The binder, a nanobody, covered a surface of a PVC group acylphosphatase where a β-strand runs beside short helical stretches and loops. All structures and outcomes here were computed, and none was measured.

Target sequence: MNLTRQQVRVRYTGDVQGVGFRYTVRKLATPLGVTGGVENLLDGSVQMVAEATPDTLRLLLTQIHASRLGAHIADEQIAWGPAQGLAGFYYR

Starting binder sequence: QLQLVESGGGLVQAGGSLRLSCTASGSTGIMGWFRQGPGKEREFVAYISRSGSGTYYADSVKGRFTISRDNAKNTLYLQMNSLKSEDTAVYYCAAKRLNLSGWLVWGKGTRVTVSS

A model of the two together, with the target as the first chain:
Amino acid sequence: MNLTRQQVRVRYTGDVQGVGFRYTVRKLATPLGVTGGVENLLDGSVQMVAEATPDTLRLLLTQIHASRLGAHIADEQIAWGPAQGLAGFYYR
Amino acid sequence: QLQLVESGGGLVQAGGSLRLSCTASGSTGIMGWFRQGPGKEREFVAYISRSGSGTYYADSVKGRFTISRDNAKNTLYLQMNSLKSEDTAVYYCAAKRLNLSGWLVWGKGTRVTVSS
Repeated sequence: MNLTRQQVRVRYTGDVQGVGFRYTVRKLATPLGVTGGVENLLDGSVQMVAEATPDTLRLLLTQIHASRLGAHIADEQIAWGPAQGLAGFYYR
Repeated sequence: QLQLVESGGGLVQAGGSLRLSCTASGSTGIMGWFRQGPGKEREFVAYISRSGSGTYYADSVKGRFTISRDNAKNTLYLQMNSLKSEDTAVYYCAAKRLNLSGWLVWGKGTRVTVSS
């Protein structure tokens, strides 16, 4: 059991821009109390930075794959680290 | 044309262990395991990202199954421990091509039978 907030940074590749990715991630993250954000990158990928307890973050990551976004994700790169105190949940 | 070949299935007693392998003919993105039990729909078992940084499990197998991969060998593994009769199924390897969304390639499957 780990109740300490952590950060996960995920870069999603595939057919991920223009498919409602950012909106769907915010919709999943907000009820879980996840803070951070999601943005389109210039190379066509989508980056999420999310902060919560590790169990909450694992649930969010699972829900993203279980949503209709899962079919759009070809691969991902995930990095875990200490929380930086991000507030709210933005998308750009 | 990407091809996937599963191996390692067989008959095992409940409580036992088995390791499945899946060799891909080339580089892949996310790889995973699905299974189809008698009279059931195909269901998700586990996913792993190319780097191994992301792993995901169905609730029914968490803590008992471990997914891994060796990219140098283009091989995906599923270590199955504490097997139960409900794990009896044909297990299918699946993969996504790098940089192509929505593309799943399937293997032919390998049968796992768990006897009580």

Numbering is sequential along each chain and follows no antibody scheme. In the starting model, binder Ile30, Arg50 and Ser53 hydrogen-bonded along the target strand from Ala74 to Ile78, while binder Ser49 and Tyr56 met target Glu76. From the nanobody's third binding loop, CDR3, Lys96, Ser101 and Gly102 reached the target segment just before that strand. Each step modified the incumbent, the best design up to that point.

In the first step, incorporating S53F/G54K was predicted to reduce affinity sharply. Binder Ser53, in CDR2, had rested against target Ile78 and hydrogen-bonded to its backbone, while binder Gly54 grazed target Glu76 and Ile78. The variant could not be placed reliably on the target. Phenylalanine lacks serine's hydroxyl and both substitutions add bulk, so either could have been responsible.

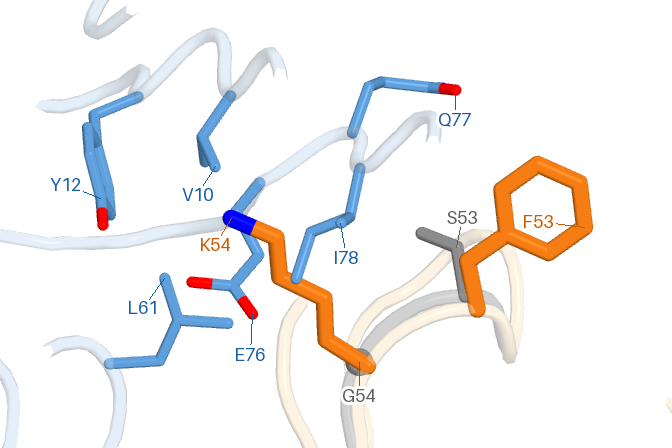
S53F/G54K near target Glu76, Gln77 and Ile78, with old side chains gray, new ones orange and target residues blue. Only one of the repeated predictions is pictured each time, with dashes for its possible hydrogen bonds; a bond that most other predictions lack is treated as absent in the text.

Against the incumbent, W103V likely lost on binding, by a wide computed margin. Binder Trp103, in CDR3, had no consistent contact with the target, yet the valine variant had no dependable docked position. The contacts did not explain this result.

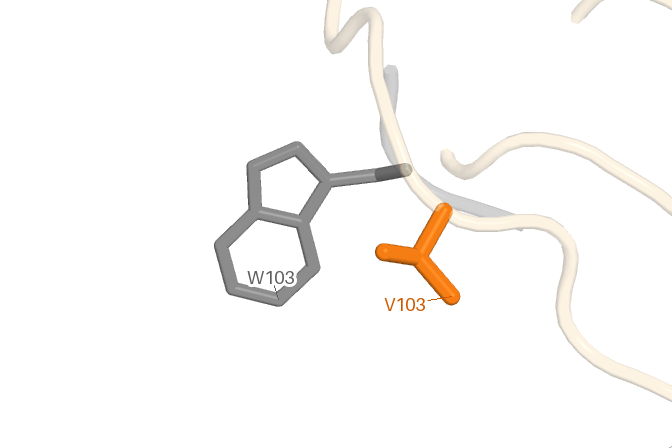
W103V, with no target residue close enough to be drawn.

The takeaway for S49K was that predicted binding deteriorated badly. The small binder Ser49 had sat against target Glu76, and with lysine no credible complex emerged. A positive charge beside a glutamate looks attractive, but a salt bridge needs suitable geometry, and this position may have had no room for a long side chain.

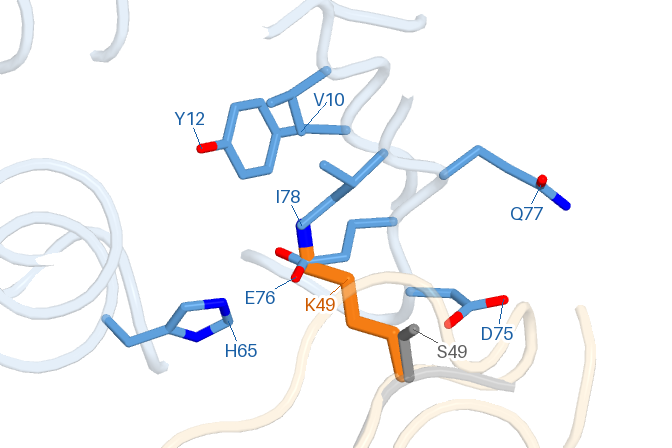
S49K beside target Asp75, Glu76 and Gln77.

S49D raised a flag for a possible large loss of modelled affinity. Aspartate put a negative charge where serine had touched target Glu76, and the binding mode again became uncertain. Repulsion may have contributed, but since both charges fared poorly, limited space was the simpler inference.

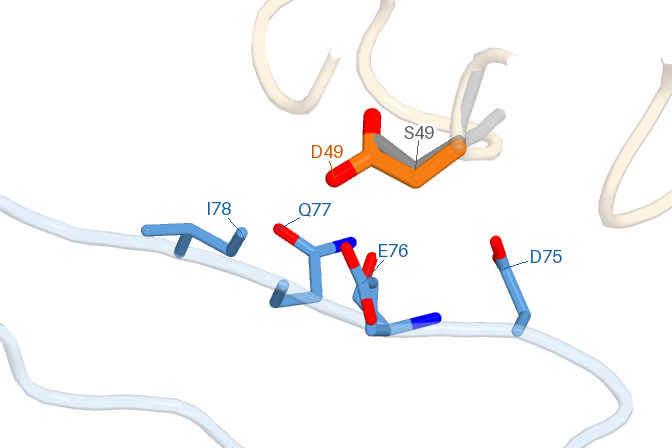
S49D alongside target residues Asp75 to Ile78.

Incorporating S53Y was expected to cut affinity severely. Binder Ser53's hydrogen bond and packing with target Ile78 gave way to an unresolved interface. Tyrosine also has a hydroxyl, but carries it at the far end of a ring, probably too far out to reach the same backbone partner.

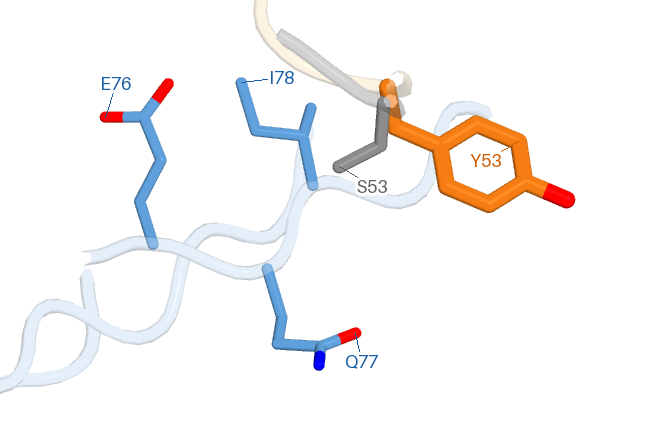
S53Y next to target Glu76, Gln77 and Ile78.

Compared with the incumbent, S53V/G102D fell far behind in predicted binding. Binder Ser53 had bonded to target Ile78, and binder Gly102 had shared a backbone hydrogen bond with target Ala71; the variant yielded no trustworthy arrangement. Valine's side chain cannot hydrogen-bond, and aspartate disfavors some backbone shapes open to glycine. Either effect could have mattered.

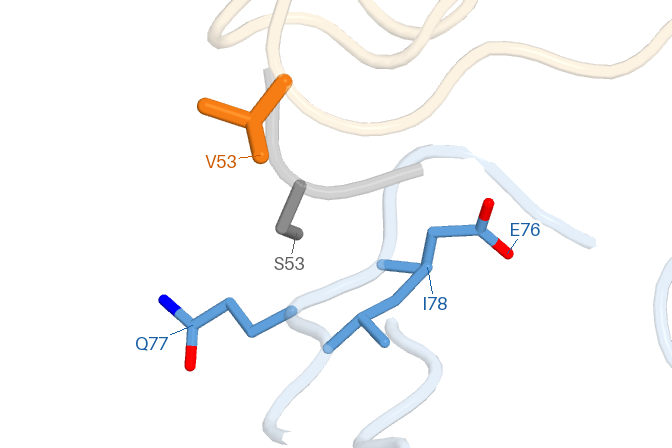
S53V with target Glu76, Gln77 and Ile78.

For N99G/W103V, the upshot was much weaker modelled binding. Binder Asn99 had only brushed target Ala74, and binder Trp103 had no regular partner on the target. The variant's placement was unreliable. Since W103V alone had already fared poorly in this incumbent, the step showed only that N99G did not rescue it.

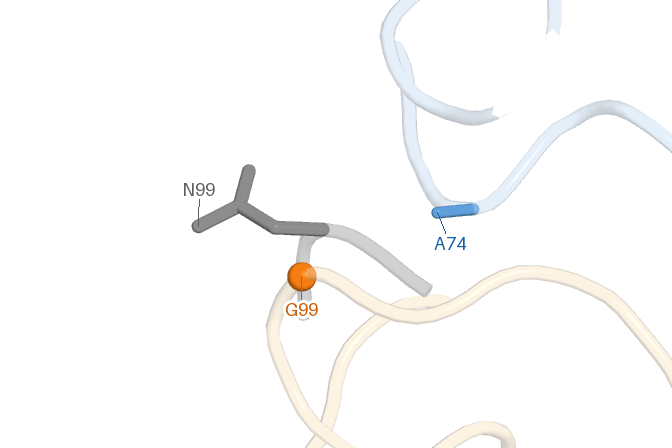
N99G near target Ala74.

I30K/K96Y was flagged for a possible steep drop in computed affinity. Binder Ile30 had paired its backbone with target Ala74 and lain against Ala74 and Asp75. Binder Lys96 had hydrogen-bonded to the backbone of target Gly70 and Ile73 while touching Ile73 and Ala74. No convincing complex remained. Lysine's ammonium group suits a cluster of carbonyl oxygens in a way tyrosine cannot easily copy, although the two substitutions' effects could not be separated.

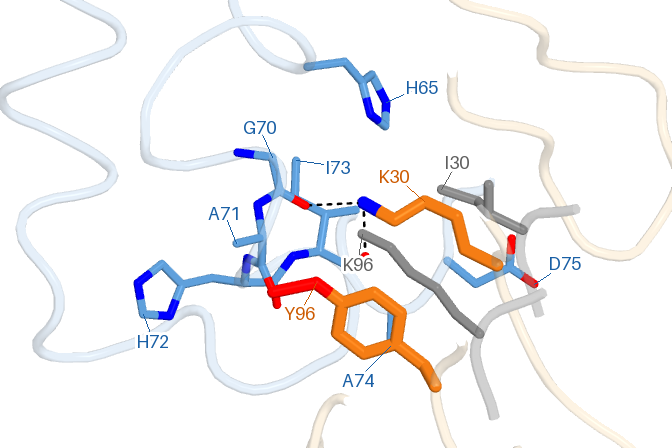
I30K/K96Y around target Gly70, Ile73, Ala74 and Asp75.

Incorporating N99R/L100G was predicted to boost affinity, and this variant became the incumbent. Binder Asn99 and Leu100 had each grazed target Ala74. Afterwards, Arg99 had no persistent target contact, and Gly100 only skimmed target Asp15. These contacts did not account for the gain. Glycine may have let CDR3 settle differently, but neither substitution was tested alone, and both were carried forward.

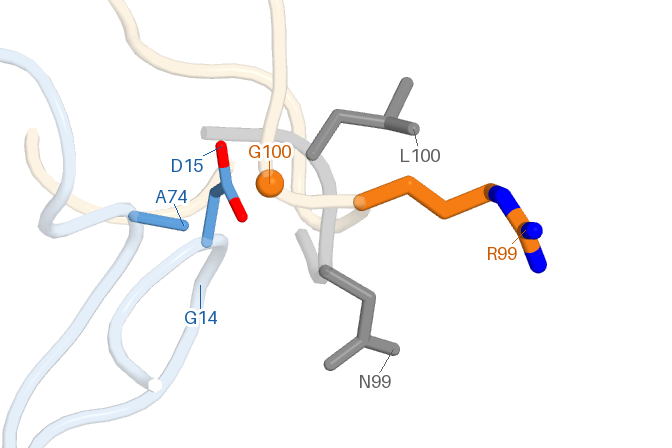
N99R/L100G with target Gly14, Asp15 and Ala74.

Against this new incumbent, S49T/R97L likely lost heavily on modelled binding. Binder Ser49 had nestled against target Glu76, whereas binder Arg97 had made only glancing contact with target Ala74. The variant found no well-defined position. Threonine added a methyl group at a close contact and leucine removed a charge from CDR3, and this step alone could not apportion the loss.

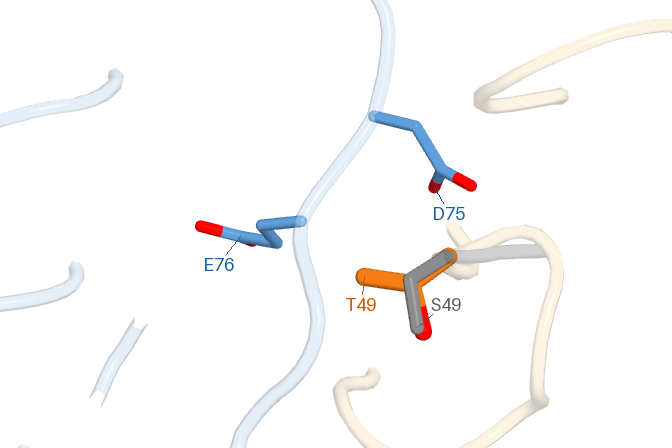
S49T beside target Asp75 and Glu76.

The verdict on Y56T/L98W was that expected binding deteriorated greatly. Binder Tyr56 had spanned the target's helical Leu61, Thr62 and His65, and had both touched and hydrogen-bonded to Glu76 on the strand. Binder Leu98 had scarcely reached target Ala74. The new interface could not be resolved. Threonine seems too short to bridge helix and strand, though the bulky tryptophan may also have interfered.

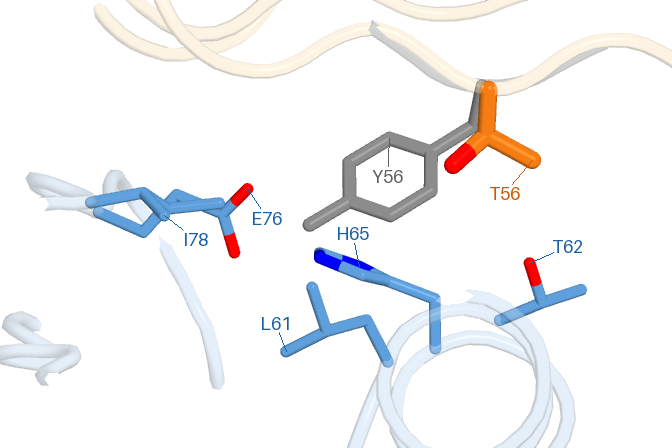
Y56T among target Leu61, Thr62, His65 and Glu76.

The flag on G29K was a possible major loss of predicted affinity. Binder Gly29, in CDR1, had lightly touched target Ala74 and Asp75, and the lysine variant did not dock convincingly despite that nearby acid. Adding a side chain may have crowded the loop or disturbed the backbone pairing of its neighbor, binder Ile30.

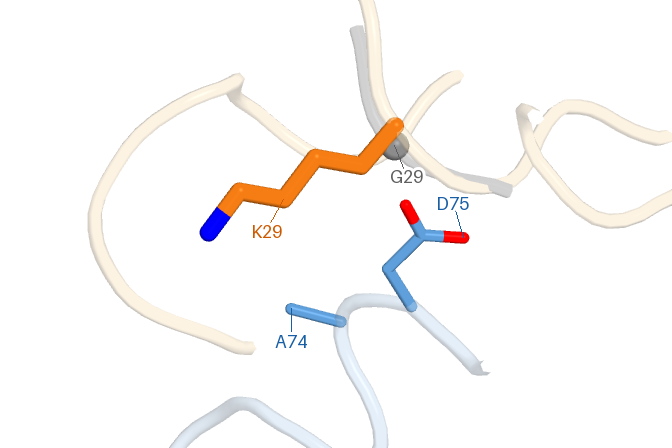
G29K near target Ala74 and Asp75.

Incorporating G54S/W103P was computed to reduce affinity markedly. Binder Gly54 had lain just within reach of target Glu76 and Ile78, and binder Trp103 still lacked a steady target partner. The variant gave no reliable contacts to compare. Serine might have crowded CDR2, or proline might have constrained the CDR3 backbone.

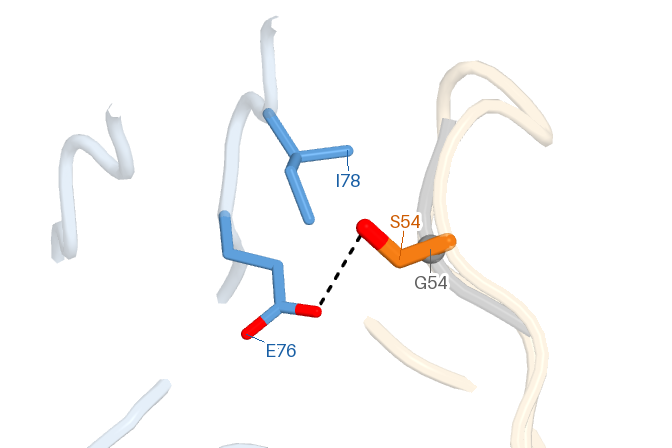
G54S with target Glu76 and Ile78.

Set against the incumbent, S53I/K96Q was the likely loser on binding by a large predicted gap. Binder Ser53 had hydrogen-bonded to the target backbone at Ile78, and binder Lys96 at Gly70 and Ile73. With both replaced, the binder's position was uncertain. Isoleucine has no hydroxyl, and glutamine is shorter than lysine and neutral, so the grip may have loosened at either end of the strand.

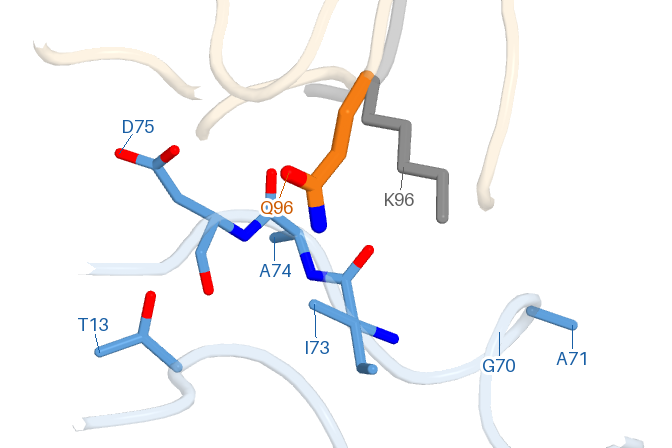
K96Q near target Gly70, Ile73 and Ala74.

The takeaway for G54A/W103M was a steep decline in modelled binding. Binder Ala54 pressed against target Glu76 and Ile78, which glycine had only grazed, and binder Met103 made a faint contact with target Ala71 that tryptophan had lacked. More contact thus did not mean a better design. The alanine methyl might have strained a close fit, but the contacts left the cause open.

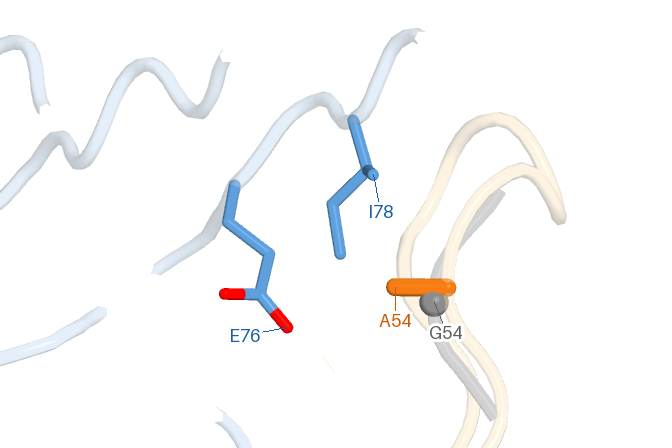
G54A beside target Glu76 and Ile78.

S49T on its own drew a flag for a possible large fall in computed affinity. Serine's contact with target Glu76 gave way to an ill-defined complex, showing that this substitution was damaging even without R97L. Lysine, aspartate and threonine differ in charge but are all larger than serine, which supported the inference of a tight space.

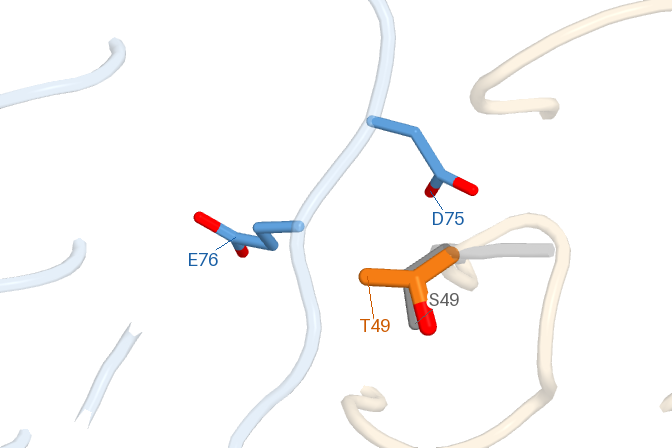
S49T next to target Asp75 and Glu76.

Incorporating K96T was predicted to weaken affinity greatly. In the incumbent, binder Lys96 bonded to the backbone of target Gly70 and Ile73 and leaned on Ala74; with threonine, no secure placement emerged. This single substitution isolated the position, suggesting that lysine's reach, its charge or both were needed to engage that backbone.

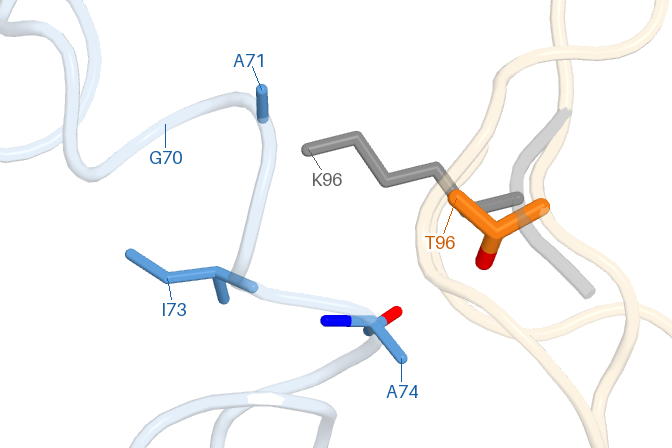
K96T with target Gly70, Ala71, Ile73 and Ala74.

Against the incumbent, W103V likely won on binding by a wide computed margin, and it was kept. Binder Trp103 had made no lasting target contact, and Val103 only brushed target Ala71, too little to explain the gain. The same substitution had been strongly unfavorable in the starting design, which differed from this incumbent only by N99R/L100G. One inference is that those nearby changes altered CDR3 so that a smaller side chain suited it. A substitution's value can depend on the sequence around it.

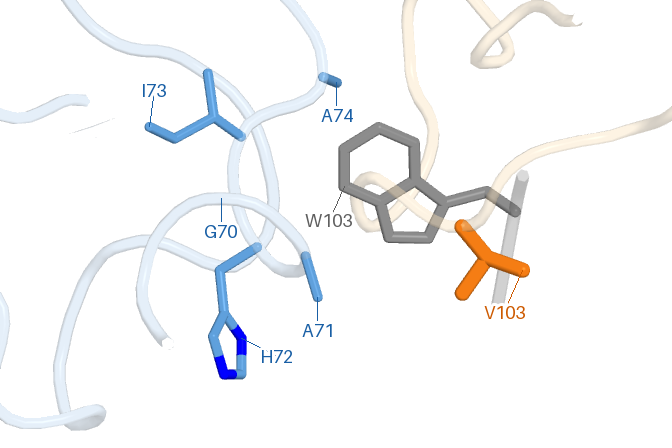
W103V alongside target residues Gly70 to Ala74.

The best design overall carried N99R/L100G/W103V and ranked far above the start in predicted binding, with a confidently modelled interface.

Final binder sequence: QLQLVESGGGLVQAGGSLRLSCTASGSTGIMGWFRQGPGKEREFVAYISRSGSGTYYADSVKGRFTISRDNAKNTLYLQMNSLKSEDTAVYYCAAKRLRGSGVLVWGKGTRVTVSS

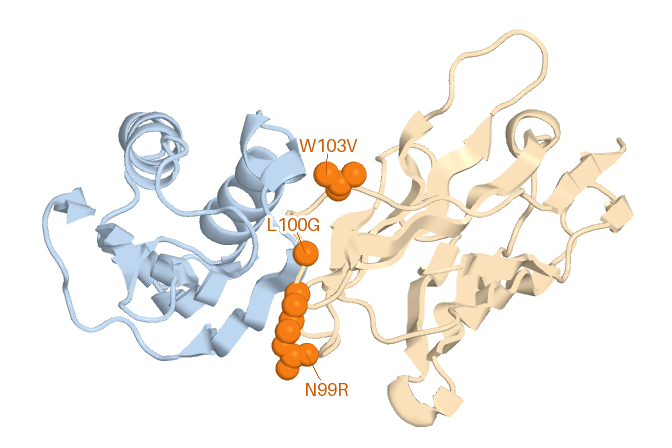
The whole final complex, with the target pale blue, the binder pale orange and the side chains of N99R/L100G/W103V as orange spheres.

The predictions favored a binder that hydrogen-bonded to the target's backbone from Gly70 to Ile78, with six binder positions carrying the final interface. Ile30 paired with target Ala74 and lay against Ala74 and Asp75, while Arg50 bonded to Asp75 through its own backbone; neither position's side-chain needs were isolated. Position 49 favored a small serine against target Glu76, and position 53 a short hydroxyl side chain for the backbone of target Ile78. Position 96 favored a long, positive lysine for target Gly70 and Ile73. Tyr56 supplied a ring for the target helix and a hydrogen bond to Glu76, although it was only ever replaced alongside another residue.

The predictions argued against enlarging binder Gly29, Ser49 or Ser53, against shortening Lys96, and against adding lysine merely because a target acid lay nearby. Glycine also looked safest at binder positions 54 and 102, on the weaker evidence of paired substitutions. The predicted gains came from CDR3 positions with little direct target contact, where valine at 103 was favored only in the company of Arg99 and Gly100.